The target is a STAS domain-containing protein from a Calditrichota bacterium.

Target sequence: MFRIEEDARGKMASLKLSGIMIDTDAMALNDRVRQLIGQGKKQIVFDLSEVRLMNSCFGLGILMACWSCLNRAGGELKLASPSAKVLHLLEITKLDQIFDIFDTVTEAKSSFGEELPV

Starting nanobody, numbered sequentially along the chain: QVQLVESGGGLVQAGDSLRLACAASGIDFDDYNMGWFRQAPGKEREYIARIKAIIDRAYYADSVKGRYTISRDNAKNTAYLQMNSLKPEDTANYYCAAAGRNINYLKEEEWDYWGQGTQVTVSS

Predicted starting complex, target first:
Amino acid sequence: MFRIEEDARGKMASLKLSGIMIDTDAMALNDRVRQLIGQGKKQIVFDLSEVRLMNSCFGLGILMACWSCLNRAGGELKLASPSAKVLHLLEITKLDQIFDIFDTVTEAKSSFGEELPV
Amino acid sequence: QVQLVESGGGLVQAGDSLRLACAASGIDFDDYNMGWFRQAPGKEREYIARIKAIIDRAYYADSVKGRYTISRDNAKNTAYLQMNSLKPEDTANYYCAAAGRNINYLKEEEWDYWGQGTQVTVSS
Repeated sequence: MFRIEEDARGKMASLKLSGIMIDTDAMALNDRVRQLIGQGKKQIVFDLSEVRLMNSCFGLGILMACWSCLNRAGGELKLASPSAKVLHLLEITKLDQIFDIFDTVTEAKSSFGEELPV
Repeated sequence: QVQLVESGGGLVQAGDSLRLACAASGIDFDDYNMGWFRQAPGKEREYIARIKAIIDRAYYADSVKGRYTISRDNAKNTAYLQMNSLKPEDTANYYCAAAGRNINYLKEEEWDYWGQGTQVTVSS
């Protein structure tokens, strides 16, 4: 079972993800990101601290789709607190070179203040 | 052995421009994120800009946004920092840095390699 808990303020939203990212329940994540972009939330943190399992085909695909949506909108996706298993998956697929990944949600939130060149 | 060598620093007047270069050797430059920091007298080293390797995207600290441009030339293994509309408060030692992995880019201790720095002095 996959759940999303949201805390949004200003231009930023933090989404706490819980459970397993291997099925269609996780597709709701991309839908929510698109909605947040429409509301002007373009600085998004995924808190991965309670994600117990993520597969390479579906789970990483959803992360990349969310990143792509935010990138096209002039925003940024940052990841926080991945488990050792999730971090390893990002590393072997080289997606750790795409995402900014932080040990804590606090660090990820603090890093917003950078903007892409216009 | 990895070396990052900065060049292009000097003494300029307020409103002038300078272009810094950071020549890298001993790494597979195409795979490294490059960043610039500065350290003013009596202050801690400050993050100012970075450019990612894979997506080739530039990012800037708010203090320099709109005035500085970071770029890279992978054929020359060189990163650049174009600094426009310089102010006396931009006076600092400027350092380039490189990381071949994901890091917290705001923490200077997490970068893998550093240059020795080049001094930029802006007079009024």

All structures and binding outcomes here are computational predictions, and none has been measured.

Problem: With the starting nanobody as parent, what does I54V+A58V+G100N do to predicted binding?

Solution: Predicted affinity falls sharply. In the parent, CDR2 residue Ile54 rests against target Gln97 and Ile98, while Ala58 grazes target Pro117 and CDR3 residue Gly100 grazes target Gln97. The variant cannot be placed reliably on the target, so its contacts are unknown and no single edit can be blamed.

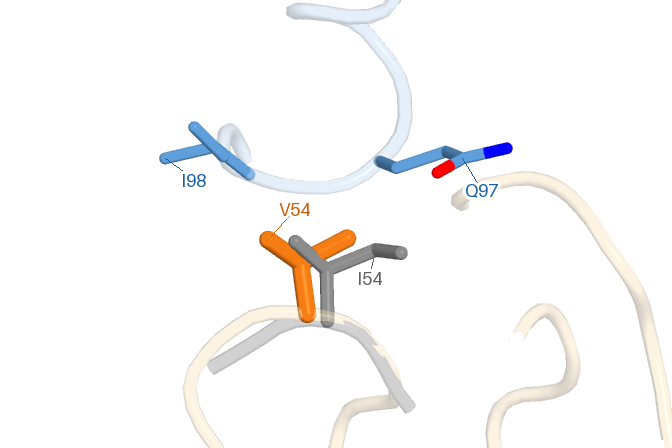
I54V beside target Gln97 and Ile98, with the old side chain gray, the new one orange and target residues blue. Dashes in these pictures mark polar contacts in a single prediction; only those that persist from model to model count as bonds in the text.

Problem: How does Y59W+Y105F+K107G, spanning CDR2 and CDR3, compare with the parent?

Solution: It scores far below. Binder Tyr59 and Tyr105 hydrogen-bond to the target strand residues Glu76 and Lys78, and binder Lys107 forms a salt bridge with target Glu107. The edits remove both hydroxyls and the charge. Any of these losses could matter, but no dependable model of the complex emerges.

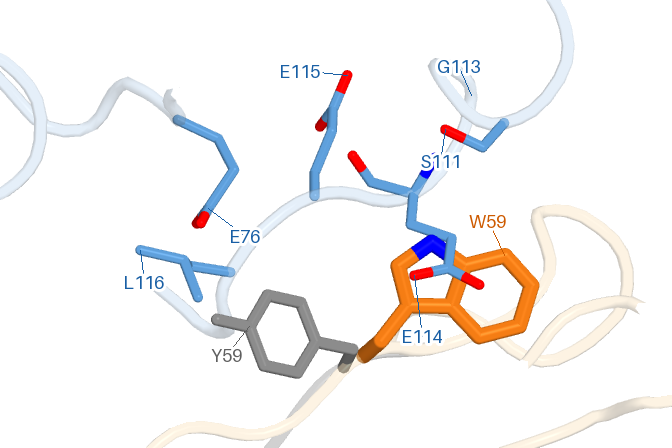
Y59W laid onto the parent's pose, near target Glu76, Glu115 and Leu116.

Problem: What follows from R50G in CDR2?

Solution: Predicted binding is greatly reduced. Binder Arg50 forms a salt bridge with Asp100 in a target loop, though it also lies near the like-charged target Lys78. Glycine removes both interactions and leaves the binding mode uncertain. The salt bridge, or the support of a long side chain, probably outweighs the repulsion.

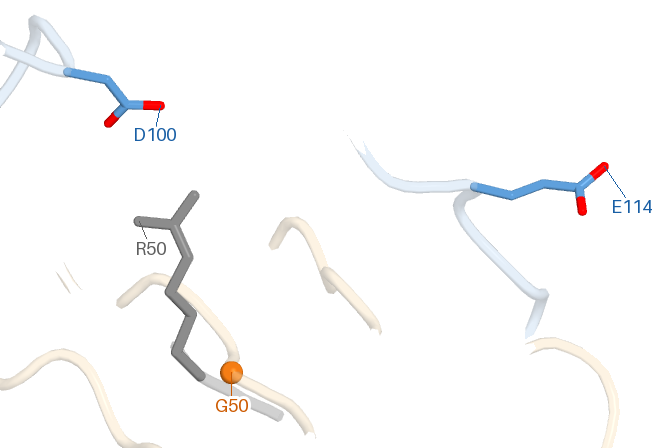
R50G with target Asp100 and Glu114.

Problem: Where does I54Q+R57N+Y105F score relative to the parent?

Solution: It is inferior by the score. A polar amide replaces binder Ile54 beside target Gln97 and Ile98. Binder Arg57, which hydrogen-bonds to target Asn71, becomes shorter and neutral, and binder Tyr105 loses the hydroxyl that reaches target Lys78. With no trustworthy structure, these effects cannot be separated.

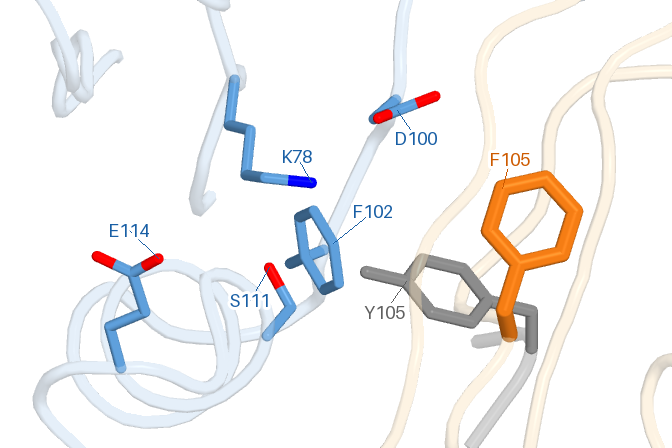
Y105F among target Lys78, Asp100, Phe102, Ser111 and Glu114.

Problem: What is the predicted effect of K107S in CDR3?

Solution: The edit is predicted to destabilize the complex severely. Serine is too short and lacks the charge to reproduce the salt bridge from binder Lys107 to Glu107 on a target helix. The variant finds no clear placement, which suggests that this charge pair helps anchor CDR3.

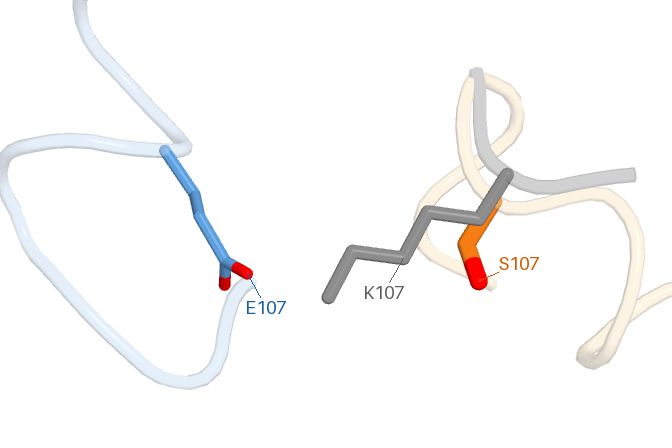
K107S laid onto the parent's pose, beside target Glu107.

Problem: How does A58V+Y59D+L106I fare?

Solution: Predicted affinity drops steeply. Binder Tyr59 both lies against target Glu76 and hydrogen-bonds to it, so aspartate would trade a fitting partner for a like charge. That is a plausible cause, but the variant also enlarges binder Ala58 near target Pro117 and reshapes binder Leu106 against target Ser111, and its geometry is unresolved.

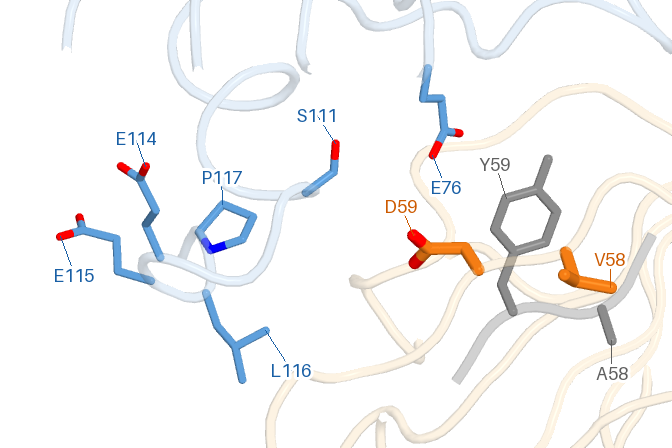
Y59D and A58V near target Glu76, Glu115, Leu116 and Pro117.

Problem: What happens with K52W+R57Y+N102K?

Solution: This variant scores far below the parent. Binder Lys52 hydrogen-bonds to the backbone of target Ile98 and pairs with target Asp100, and binder Arg57 bonds to target Asn71. Binder Asn102 nestles against target Asp96 and Ile101, bonding to the latter's backbone. Rings and a long lysine may fit these polar sites poorly, though no reliable model shows which edit matters.

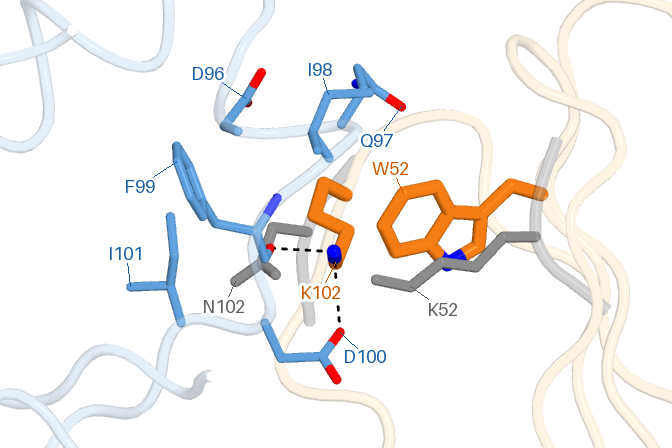
N102K and K52W along the target stretch from Asp96 to Ile101.

Problem: What does K52Q do in CDR2?

Solution: Predicted binding is again much reduced, and the binder's position becomes uncertain. Glutamine could still donate a hydrogen bond to the backbone of target Ile98, but it cannot form a salt bridge with target Asp100. Both replacements of binder Lys52 remove the charge and fare badly, so the site seems to need lysine's charge and reach.

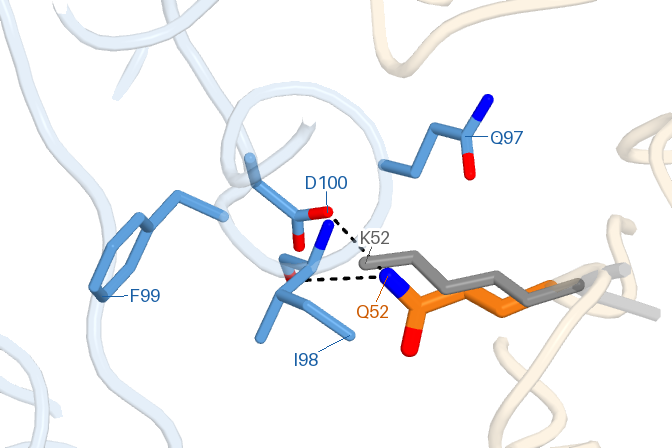
K52Q with target Gln97, Ile98, Phe99 and Asp100.

Problem: How does N104D in CDR3 affect predicted affinity?

Solution: It falls a long way. Binder Asn104 lies against target Phe102. Aspartate has nearly the same shape, but gives up a hydrogen-bond donor and brings negative charge toward target Asp103 and Glu107. Repulsion is a reasonable inference, although the variant yields no convincing complex to inspect.

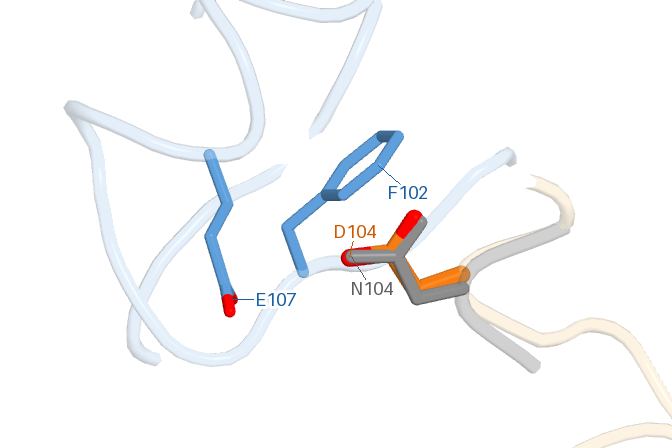
N104D laid onto the parent's pose, near target Phe102 and Glu107.

Problem: What comes of R57S+A58I+Y59R, at consecutive CDR2 positions?

Solution: The variant is far inferior by the score. Serine is unlikely to reach target Asn71 as binder Arg57 does, and isoleucine adds bulk near target Pro117. Arginine at 59 might complement target Glu76, but it sacrifices the tyrosine ring. The predicted arrangement is too uncertain to apportion the loss.

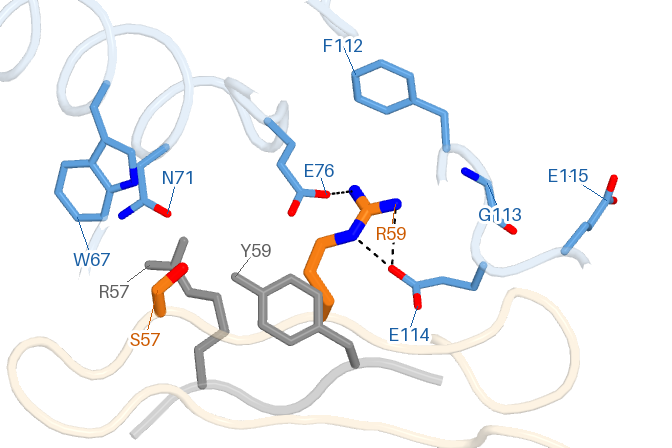
Y59R and R57S near target Trp67, Asn71, Glu76 and Glu115.

Problem: What does A58I do on its own?

Solution: It is predicted to destabilize the complex strongly, leaving no well-defined binding mode. Binder Ala58 only brushes target Pro117, so the contacts do not explain so large an effect. A bulky, wholly nonpolar side chain may disturb CDR2 or its fit against the target's tail.

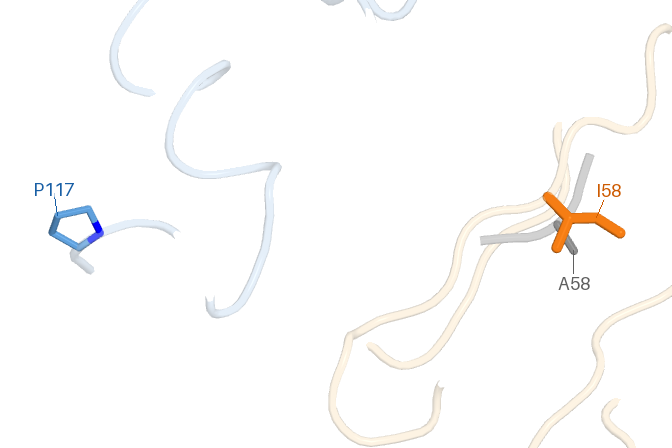
A58I beside target Pro117.

Problem: How does N102S+Y105F in CDR3 compare with the parent?

Solution: Predicted affinity rises, and this variant becomes the parent. Binder Ser102 keeps asparagine's contacts with target Asp96 and Ile101 and adds a hydrogen bond to the backbone of target Phe99. Binder Phe105 gives up the bond to target Lys78 and settles against target Ser111, Glu114 and Glu115.

Elsewhere, binder Lys65 gains contact with target Leu116, binder Leu106 leaves target Ser111, and binder Glu110 approaches the like-charged target Asp103. The smaller serine and the less polar ring may let CDR3 seat better. Neither edit is tested alone, and Y105F also appears in earlier variants that score poorly.

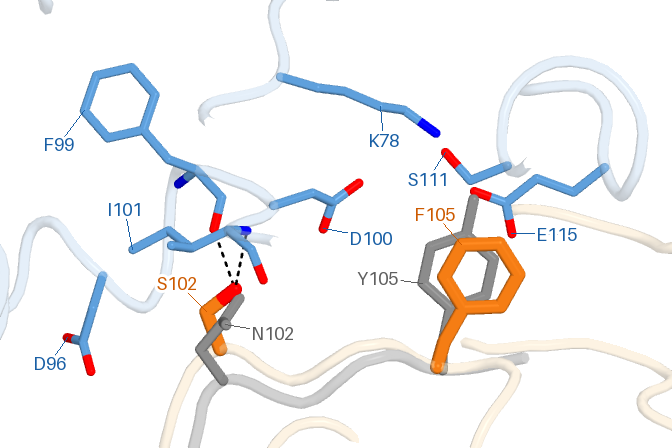
Y105F and N102S with target Lys78, Asp96, Phe99, Asp100, Ile101, Ser111 and Glu115.

Problem: What does Y59N+N104M do to this parent?

Solution: Predicted binding is heavily reduced. Binder Tyr59 now lies against target Glu76, Glu115 and Pro117 while bonding to Glu76, a span asparagine is unlikely to cover. Methionine replaces the compact, polar binder Asn104 beside target Phe102. Either edit could be responsible, since the variant has no dependable placement.

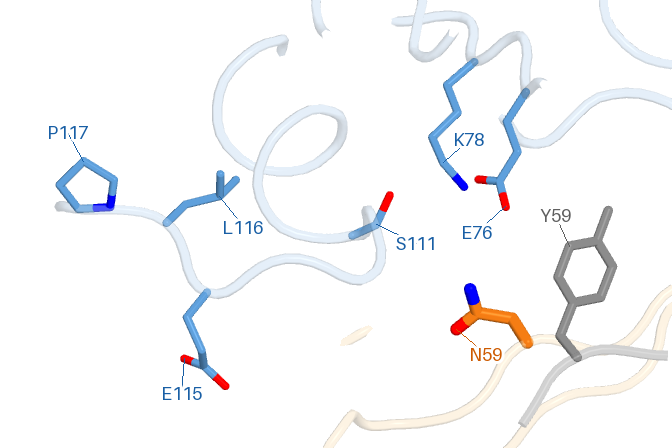
Y59N among target Glu76, Lys78, Ser111, Glu115, Leu116 and Pro117.

Problem: How does N33L+R57K+A58T, in CDR1 and CDR2, score?

Solution: It scores above the parent and replaces it. Binder Lys57 preserves arginine's hydrogen bond to target Asn71 and salt bridge with target Glu76. Binder Thr58 retains the backbone pairing with target Val118 that Ala58 makes in the parent, so this position can accept a small, polar branched residue. Binder Asn33 skims target Gln97, whereas Leu33 has no consistent contact.

The edited sites thus do little to explain the gain, which may come from a subtle reseating. Binder Tyr47 now meets target Glu115 and binder Leu106 returns to target Ser111, while binder Phe105 leaves target Glu114.

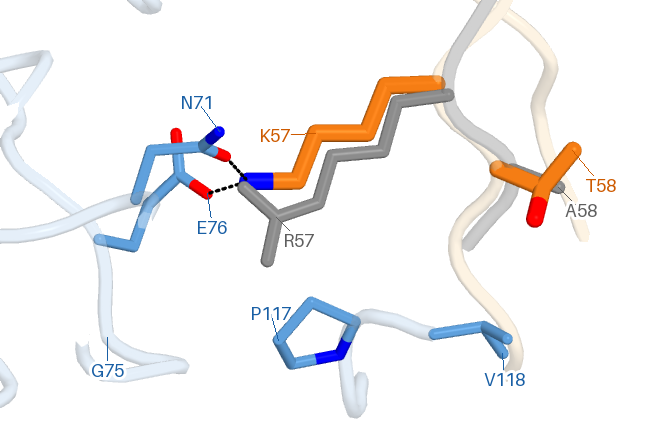
R57K and A58T with target Asn71, Gly75, Glu76, Pro117 and Val118.

Problem: What is the effect of I54K in CDR2?

Solution: Predicted binding is essentially unchanged, and the parent is retained. Lysine lies against target Gln97 as isoleucine does, presumably using its hydrocarbon stem, and neighboring binder Ile55 gains contact with target Ile98. Position 54 apparently does not require a purely hydrophobic residue.

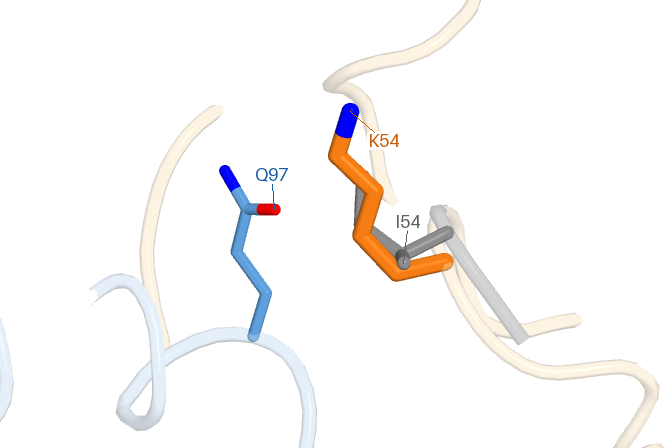
I54K beside target Gln97.

Problem: What follows from A99Q in CDR3?

Solution: The edit is predicted to stabilize the complex and is carried forward. Neither alanine nor glutamine touches the target consistently, so the effect is probably indirect, perhaps through the shape of CDR3. Binder Arg101 gains a salt bridge with target Glu91, and binder Leu33 and Ile55 meet target Gln97 and Ile98, respectively. In exchange, the binder's Ser102 side chain loses its contacts with target Asp96 and Ile101.

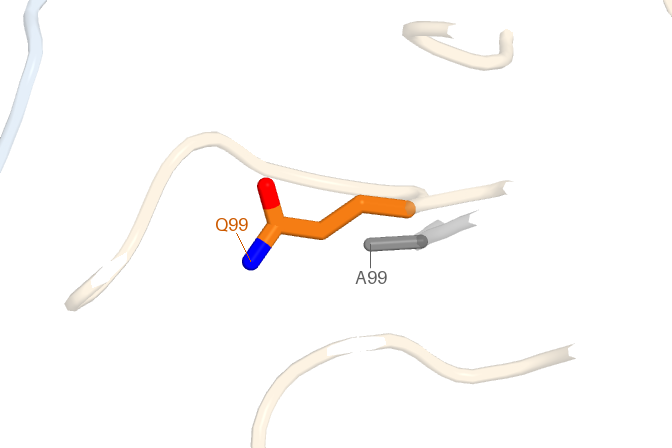
A99Q, with no target residue close enough to be drawn.

Problem: How does K107R in CDR3 compare with the parent?

Solution: It scores about level, so the parent stays. Arginine keeps lysine's salt bridges with target Asp103 and Glu107 and adds packing against Asp103, while binder Leu33 loses touch with target Gln97. Set beside K107S, this suggests that a long, positive side chain matters more than which one it is.

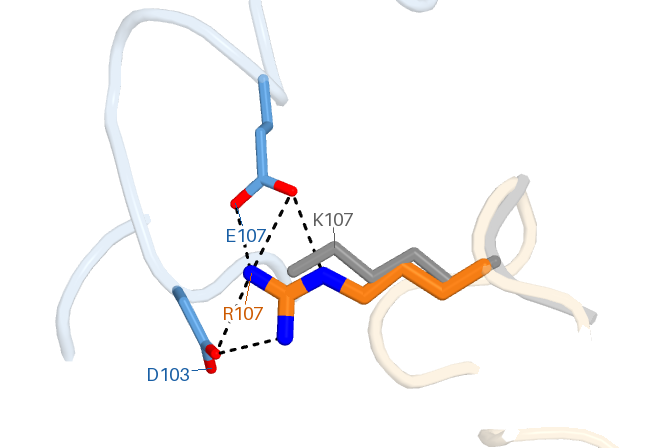
K107R with target Asp103 and Glu107.

The best design carries N33L+R57K+A58T+A99Q+N102S+Y105F. Its predicted binding is far better than that of the starting nanobody, and its interface is modelled with confidence.

Final sequence: QVQLVESGGGLVQAGDSLRLACAASGIDFDDYLMGWFRQAPGKEREYIARIKAIIDKTYYADSVKGRYTISRDNAKNTAYLQMNSLKPEDTANYYCAAQGRSINFLKEEEWDYWGQGTQVTVSS

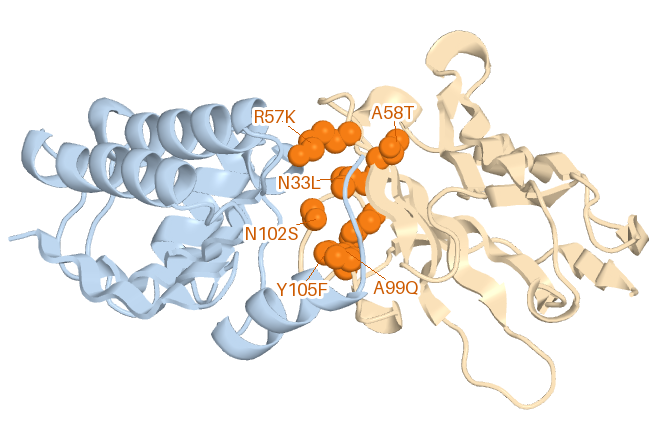
The whole final complex, with the target pale blue, the binder pale orange and side chains that differ from the start as orange spheres.

For this target, the predictions favor long, positive side chains facing its acidic residues. Binder Arg50 and Lys52 converge on target Asp100, and lysine or arginine at binder position 107 pairs with target Asp103 and Glu107. Binder Lys57 and Arg101 add salt bridges with target Glu76 and Glu91.

Around these charges, the favored design lays binder Tyr59 across target Glu76, Glu115 and Pro117, Ile55 against target Trp67 and Ile98, and Phe105 against target Phe102 and Ser111. Backbone hydrogen bonds join binder Thr58 and Tyr60 to the target's tail, and the small, polar Ser102 and Asn104 to target Ile101. Glutamine at binder position 99 seems to help indirectly, while position 54 accepts isoleucine or lysine.

The predictions argue against removing the positive charge at binder positions 50, 52 or 107, and against aspartate at 104 or isoleucine at 58. Replacing binder Tyr59 also looks risky, although that evidence comes only from combined edits.